Our target is a DUF6503 family protein from Flavobacteriaceae: MKKSILLLFILFTTNYSFSQEITGQELLEKAIQYHDPNGNWETFNSTFFVTMKTPNKPDRYSTIKIDLPNQYFQVQATQDKKITNYILDKGKCEILFNGKTPTEKEQKENSLNCDRANLYKNYYV

Our starting binder is this nanobody: QVQLQESGGGLVQAGGSLRLSCATSTHINHIAAMAWFRQAPGKEREFVAVLRRSGDSTDYANSVKNRFTISRDNAKNTVYLQMNSLKPEDTAVYYCAAPVFITDSLRESSFDNWGQGTQVTVSS

Predicted starting complex, target first:
Amino acid sequence: MKKSILLLFILFTTNYSFSQEITGQELLEKAIQYHDPNGNWETFNSTFFVTMKTPNKPDRYSTIKIDLPNQYFQVQATQDKKITNYILDKGKCEILFNGKTPTEKEQKENSLNCDRANLYKNYYV
Amino acid sequence: QVQLQESGGGLVQAGGSLRLSCATSTHINHIAAMAWFRQAPGKEREFVAVLRRSGDSTDYANSVKNRFTISRDNAKNTVYLQMNSLKPEDTAVYYCAAPVFITDSLRESSFDNWGQGTQVTVSS
């Protein structure tokens, strides 16, 4: 499954405008080396902070937890006075807005959905 | 790991005031909530006050309501506990605490990072 996703992504992004000789297996191996040069990524369990500064927008303060042995990912993002949590726990998605289950209106207004939770996971993991 | 350090404790007469400070090692906007707990000799640690990052939400233990005020100073990465009209029963070690992630729970088990504590002694 990951190989197929990586191959599709490479094919779409390169779209034959460029010569690409990297297979999906090779790309996966290079990404693993980038994140885990000593082969320890499978046991990675850490919590860290990211601050994103964007011109003309409030700073976004994120706390990210990655616990690969337990298949757990969480990002808490604070921007302005909104706190959003995206949780992926053994494939189960949960979203909190200001610490509570968001209403349907809050979900739409703030784009709170599990596709976004997976986008954050793929970005940090 | 968030490091928390309390200061401002001391000896004060009943009816007096103290302001406790809790400094954080990370930018305070990464911290979803900051709470104060206290532990008197021979007792379990108990909740005192919490300030949530949403900016609008504070809660207080009934025993300190209207006497204590929790606040923050973002520029100094510091949370304060202003304690007024102090009573001998307020004598305790005061701890600041923060969860890694937002929580509505006031139980100490929901808080992951703790300071070393600062002693407050209120004499009669």

The site lies mostly on the target's strands, with loops at its edge. We number sequentially along each chain, without an antibody numbering scheme. From the binder's framework, Val2 rests on target Phe49. In CDR1, His27 and Asn29 lie against target Tyr61, while His30 sits among target Phe49, Tyr61 and Ser62. CDR2 puts Arg53 against target Thr78 and Ile83. In CDR3, Phe101 covers target Thr63, Lys65, Gln74 and Gln76, and Ile102 reaches target Ile83, Asn98 and Gly99.

Every structure and outcome here comes from computation, with no affinity measured. Each round mutates the best binder so far, which we call the working design.

We begin with S54T in CDR2 and F101Y in CDR3, and modeling suggests that the binder loses much of its affinity. Ser54 only grazes target Lys81 and Ile83, whereas Phe101 is well seated on the strands. The variant has no reliable pose. The ring's new hydroxyl may fit poorly, but we can't separate its effect from the threonine's. We keep the starting binder.

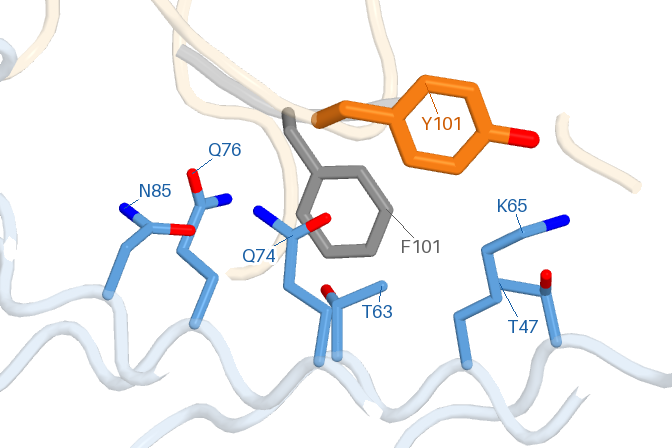
F101Y, laid onto the earlier pose near target Thr63, Lys65, Gln74 and Gln76, with the old side chain gray, the new one orange and target residues blue. Dashes in these pictures mark polar contacts in a single prediction; the description keeps to bonds found in a majority of the models.

In round two, T26V yields a binder predicted to grip the target more firmly. This CDR1 threonine only brushes target Phe49, and valine settles against it. Swapping a hydroxyl for a methyl preserves the shape and probably offers the aromatic ring a better nonpolar partner. Val26 joins the working design.

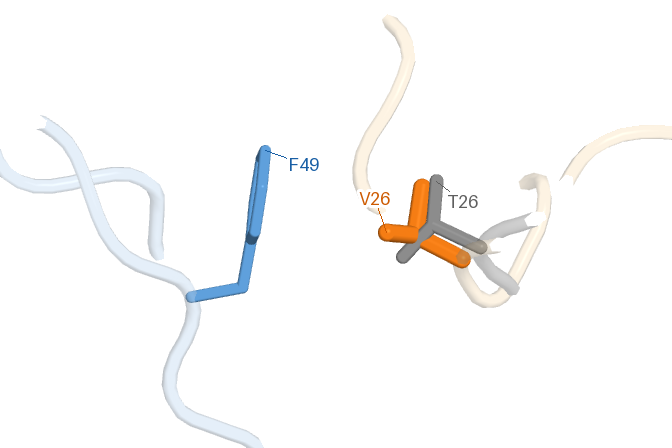
T26V beside target Phe49.

Next come A32F in CDR1 and D104F in CDR3, and the prediction places the pair far below the working design. Both original residues are peripheral, Ala32 near target Gln76 and Ile83, and Asp104 near target Lys100. With two bulky rings added, no convincing pose emerges. Crowding or distorted loops could be responsible, through either mutation. We drop both.

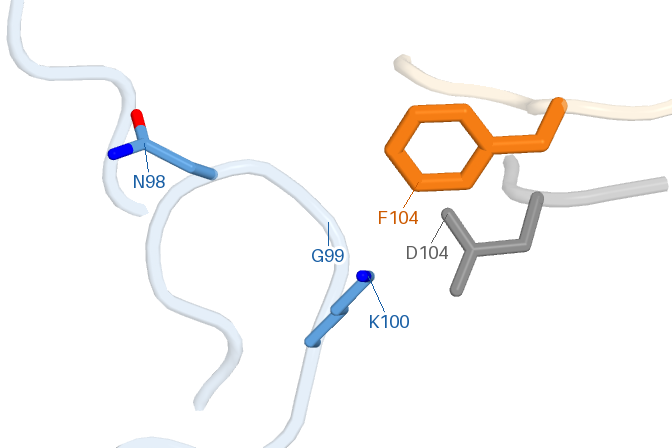
D104F with target Asn98, Gly99 and Lys100.

Introduced into CDR3, I102L gives a predicted affinity that is essentially conserved. Leucine keeps the backbone hydrogen bond to target Gln76 and the packing on Ile83 and Asn98, giving up Gly99. A backbone bond needs no particular side chain, which may explain the tolerance. With nothing gained, Ile102 stays.

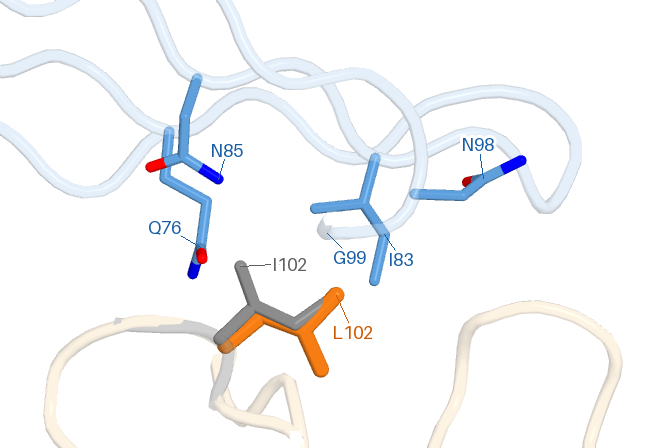
I102L among target Gln76, Ile83, Asn98 and Gly99.

Here's what F101Q does: it sharply lowers predicted affinity. The phenyl ring lies across target Thr63, Lys65, Gln74 and Gln76, and with glutamine the model finds no dependable pose. Those target residues are polar, but their side chains also contain carbon surfaces, which a flat ring probably covers better than a flexible amide. We keep Phe101.

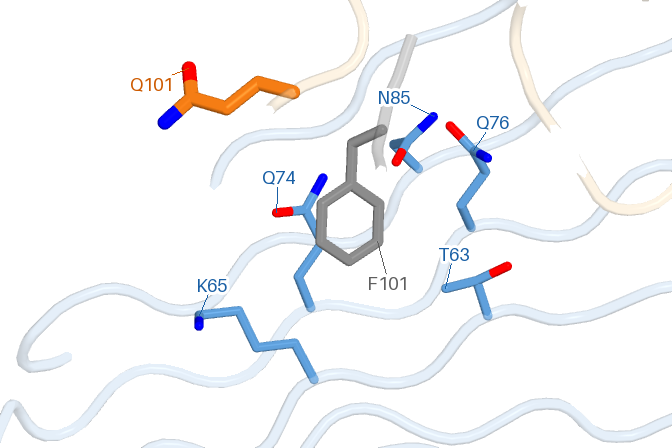
F101Q, laid onto the earlier pose, with target Thr63, Lys65, Gln74 and Gln76.

Round six brings V26E, and computed binding worsens greatly. Valine's contact with target Phe49 gives way to a complex that can't be placed with confidence. A carboxylate is costly to strip of water, and an aromatic face offers little in return, which would fit the preference for valine over threonine. Val26 remains.

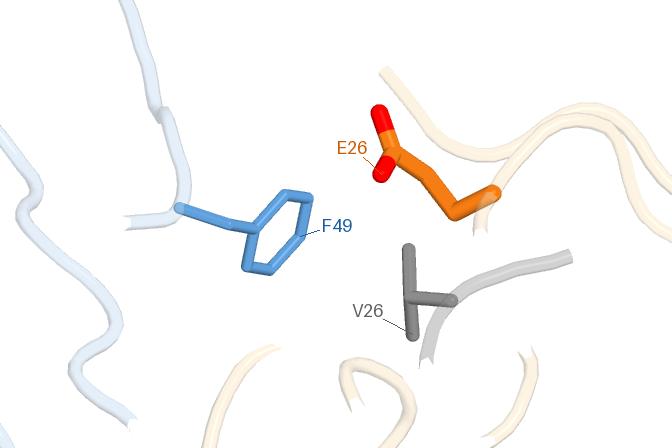
V26E next to target Phe49.

With R53W in CDR2 and T103N in CDR3, modeling suggests that the binder gains affinity. The mutated residues' own contacts don't explain it. In the working design Arg53 only skims target Thr78, Lys81 and Ile83, tryptophan only skims Lys81, and position 103 has no lasting contact either way.

Elsewhere, binder Val100 gains a backbone hydrogen bond to target Gln76, and binder Phe101 reaches target Thr47. Binder Asp56 loses a salt bridge to target Lys81, and binder Ile102 leaves target Asn98. The loops may be settling differently, but we can't credit either mutation alone. Both go forward.

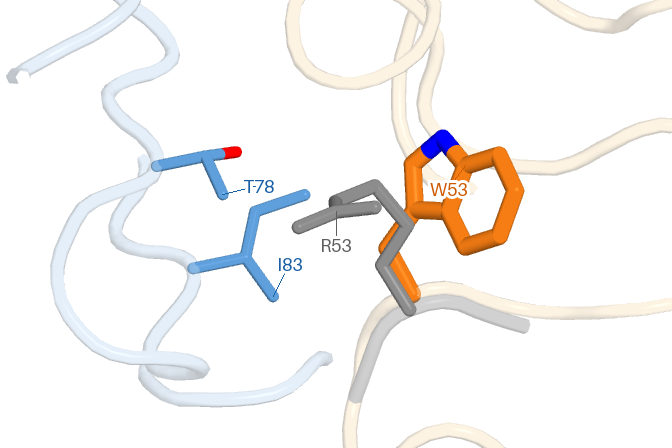
R53W with target Thr78 and Ile83.

Round eight pairs H30I and I31F in CDR1, yielding a binder predicted to grip far less firmly. Besides its packing, His30 hydrogen-bonds to target Thr51 and the backbones of Val50 and Ser62, and its own backbone bonds to Thr63. Its neighbor Ile31 hardly meets target Gln76. The variant has no trustworthy pose. Losing histidine's network is a plausible cause, though the added ring could contribute. Neither mutation is kept.

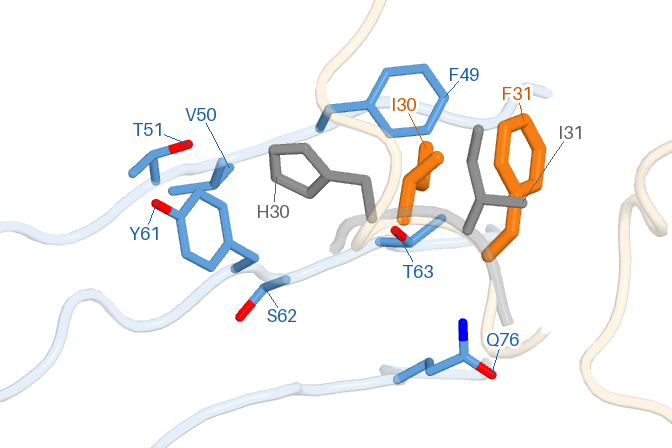
H30I and I31F, laid onto the earlier pose, with target Phe49, Thr51, Tyr61 and Gln76.

Now H30L alone, which the prediction puts far below the working design. Leucine still lies against target Phe49 and Tyr61, but the position's hydrogen bonds all disappear, and binder Phe101 slips off target Thr47. Nonpolar contact alone seems insufficient in this spot, so His30 stays.

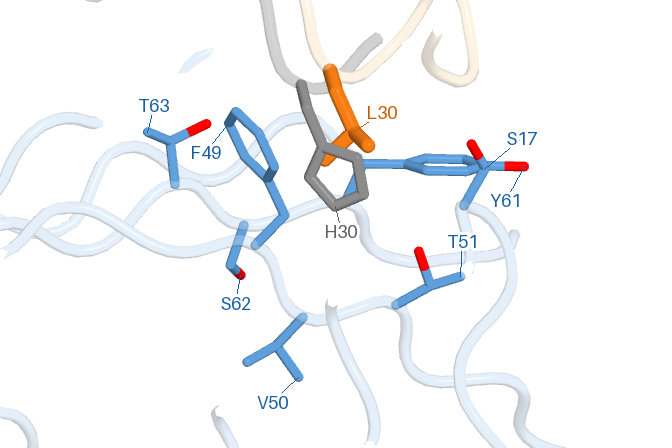
H30L among target Phe49, Thr51, Tyr61 and Ser62.

At the same position, H30F gives a predicted affinity that is compromised, though less severely. Phenylalanine contacts target Phe49, Val50, Tyr61 and Ser62 and preserves the backbone bond to Thr63. A flat ring apparently recovers much of histidine's fit, but without ring nitrogens it can't make the side-chain hydrogen bonds. Again we keep histidine.

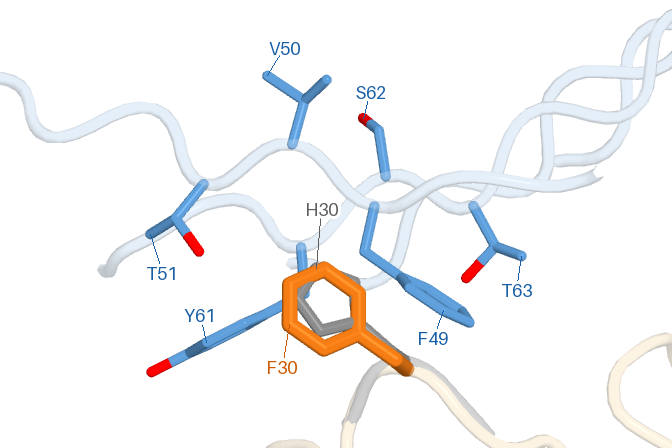
H30F with target Phe49, Val50, Tyr61, Ser62 and Thr63.

Here's what S54D does in CDR2: it raises predicted affinity. Serine by now rests on target Asn98, whereas aspartate merely grazes Lys81. Around it, binder Trp53 takes up contact with target Asn98, and binder Asp56 regains its salt bridge to target Lys81. The benefit looks indirect: a short acidic side chain may position the loop well beside that lysine. Asp54 enters the working design.

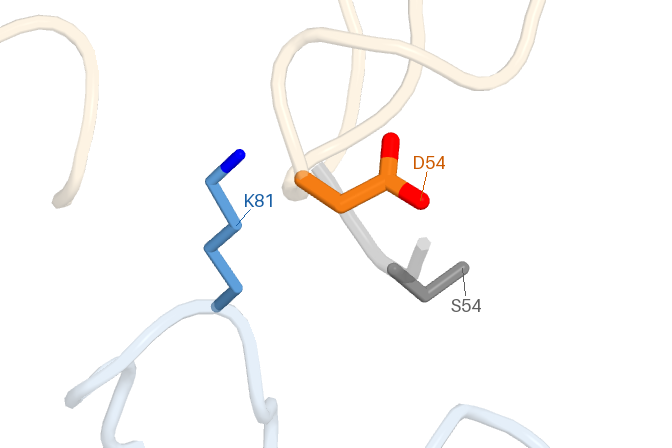
S54D near target Lys81, with the old binder laid onto the new pose.

Round twelve combines V100S and F101Q in CDR3, and computed binding worsens drastically. The pose shifts. Position 100 moves its backbone hydrogen bond from target Gln76 to Gln74, and Gln101 abandons the ring's patch for target Ile87. Glutamine was already damaging by itself, so serine evidently doesn't rescue it, though its own effect is unclear. We discard both.

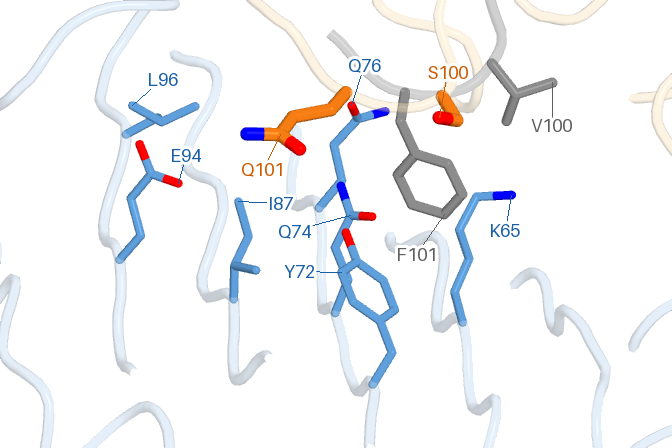
V100S and F101Q with target Gln74, Gln76 and Ile87.

Upon W53T, modeling suggests that the binder loses affinity. Tryptophan now spreads over target Lys82, Ile83 and Asn98, while threonine makes only glancing contact with Thr78, Lys81 and Ile83. Binder Asp54 moves onto target Ile83 and Asn98, and binder His30 adds a hydrogen bond to target Thr63, without making up the difference. The broad indole seems useful in this design, and we retain it.

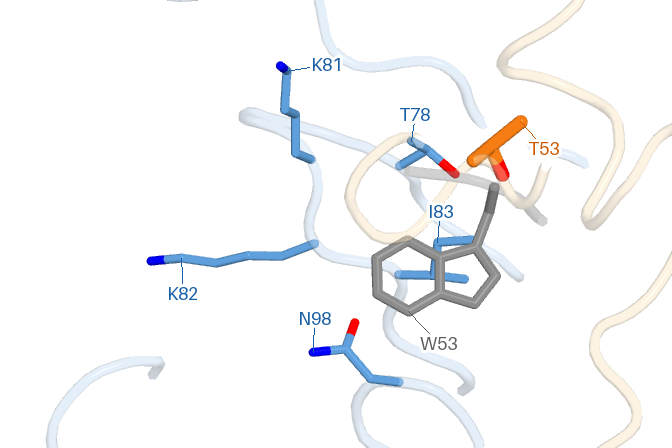
W53T among target Thr78, Lys81, Lys82, Ile83 and Asn98.

Round fourteen takes H30I by itself, giving a binder predicted to hold the target far less firmly. Like leucine, isoleucine keeps only the packing on target Phe49 and Tyr61, losing the hydrogen bonds to Thr51, Ser62 and Thr63. So this mutation is damaging even without I31F, consistent with a need for a ring that can hydrogen-bond. His30 remains.

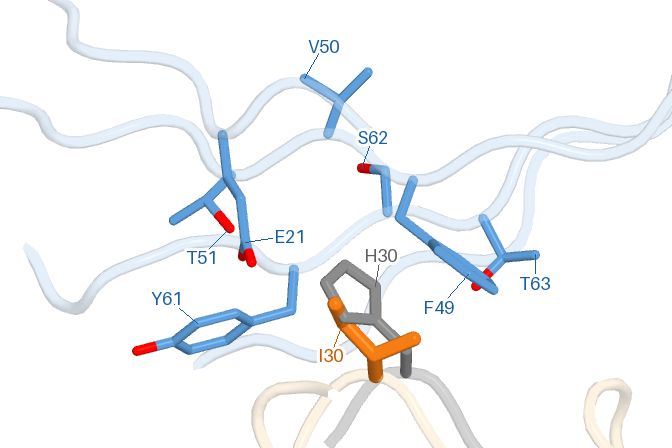
H30I with target Phe49, Thr51, Tyr61, Ser62 and Thr63.

Then come V26F and F101Y, which together are predicted to fall far below the working design. Val26 on target Phe49 and Phe101 on its strand patch both grow larger, and no credible pose results. Either could be crowding its site. Tyr101 has now appeared in two poorly ranked pairs, which is suggestive but doesn't isolate it. Neither mutation goes forward.

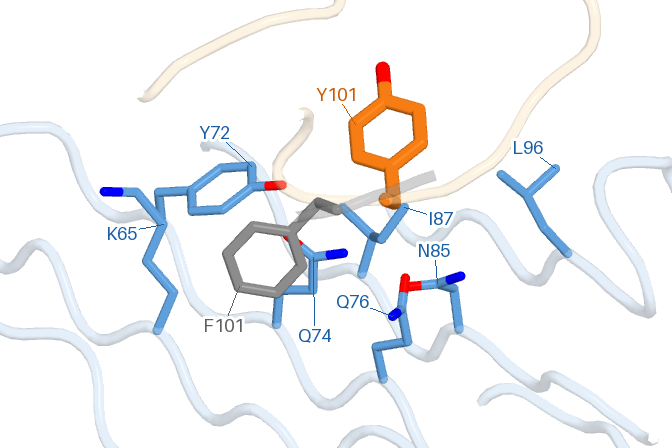
F101Y with target Lys65, Gln74, Gln76 and Asn85.

Introduced into CDR2, D54L leaves predicted affinity badly compromised. Aspartate only brushes target Lys81, while leucine makes a real contact with target Asn98. But binder Trp53 loses its hold on target Lys82, Ile83 and Asn98. Leucine seems to displace a more valuable neighbor, so a new contact can come with a net loss. We keep Asp54.

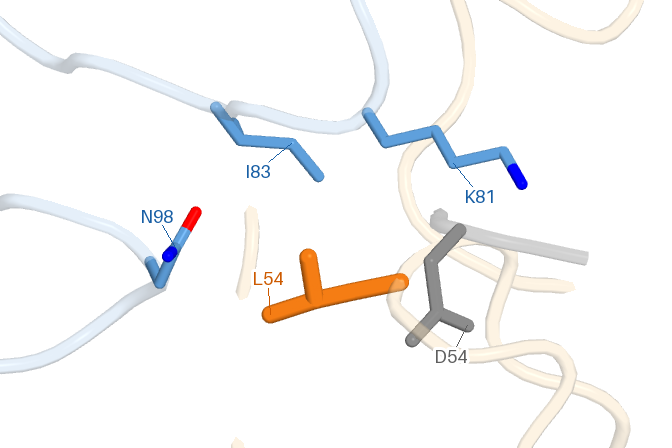
D54L with target Lys81, Ile83 and Asn98.

And here's what D54E does: it lowers predicted affinity, though less than leucine. Glutamate trades the light touch on target Lys81 for equally light ones on Ile83 and Asn98, and binder Trp53 loses target Lys82. The charge is unchanged, so side-chain length probably matters too. Aspartate stays.

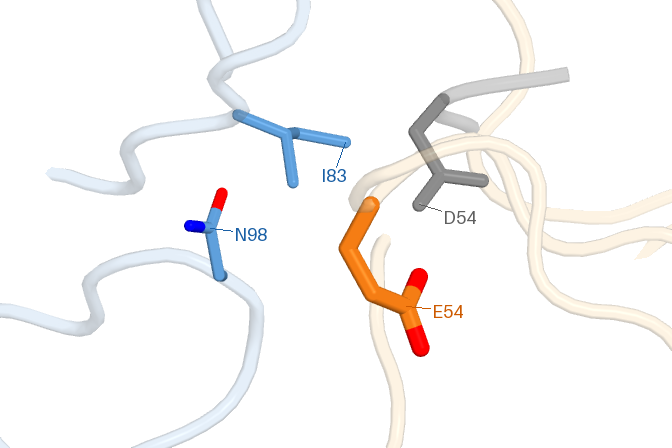
D54E near target Ile83 and Asn98, with the old binder laid onto the new pose.

Round eighteen is F101S, and computed binding worsens steeply. Where the ring spans target Thr47, Thr63, Lys65, Gln74 and Gln76, serine holds no consistent contact. The pose shifts, binder Val100 loses its backbone bond to target Gln76, and binder Trp53 leaves target Lys82 and Asn98. The ring appears to anchor the binder well beyond its own patch, and we keep it.

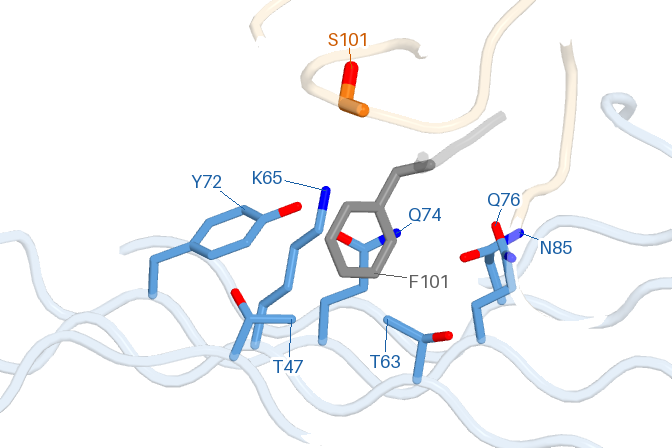
F101S with target Thr47, Thr63, Lys65, Gln74 and Gln76.

Our best design is therefore the one from round eleven, carrying T26V, R53W, S54D and T103N. Its modeled interface is confident, and it is predicted to bind far better than the starting nanobody.

Here is its sequence: QVQLQESGGGLVQAGGSLRLSCATSVHINHIAAMAWFRQAPGKEREFVAVLRWDGDSTDYANSVKNRFTISRDNAKNTVYLQMNSLKPEDTAVYYCAAPVFINDSLRESSFDNWGQGTQVTVSS

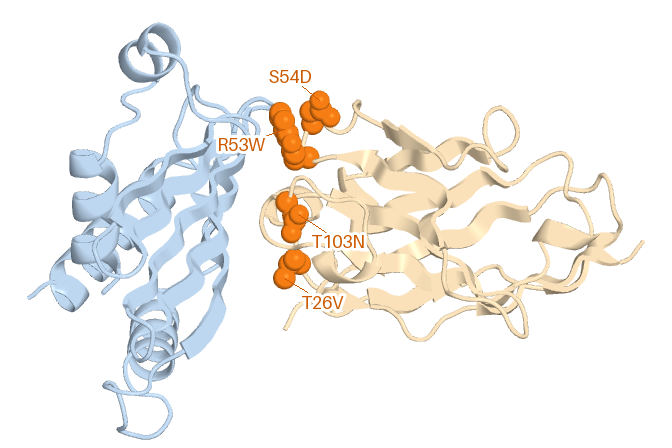
The whole final complex, with the target pale blue, the binder pale orange and side chains that differ from the start as orange spheres.

So what does this target want? The predictions favor two anchors on its strands. One is histidine at binder position 30, fitted against target Phe49 and Tyr61 and hydrogen-bonded to Thr51, Ser62 and Thr63. The other is phenylalanine at 101, covering target Thr47, Thr63, Lys65, Gln74 and Gln76. On either side of it, the backbones of binder residues 100 and 102 bond to target Gln76, and 102 accepts isoleucine or leucine.

Around those anchors, the predictions favor a small nonpolar valine at 26 against target Phe49, and a broad tryptophan at 53 over target Lys82, Ile83 and Asn98. A short aspartate suits 54, apparently supporting Trp53 and the salt bridge from binder Asp56 to target Lys81. Asn103 comes along with no demonstrated role.

The same predictions argue against a negative charge at 26, nonpolar replacements at 30, threonine at 53, leucine or glutamate at 54, and glutamine or serine at 101. Tyrosine at 101 and phenylalanine at 26, 31, 32 or 104 warrant caution, though we have seen them only in paired mutations.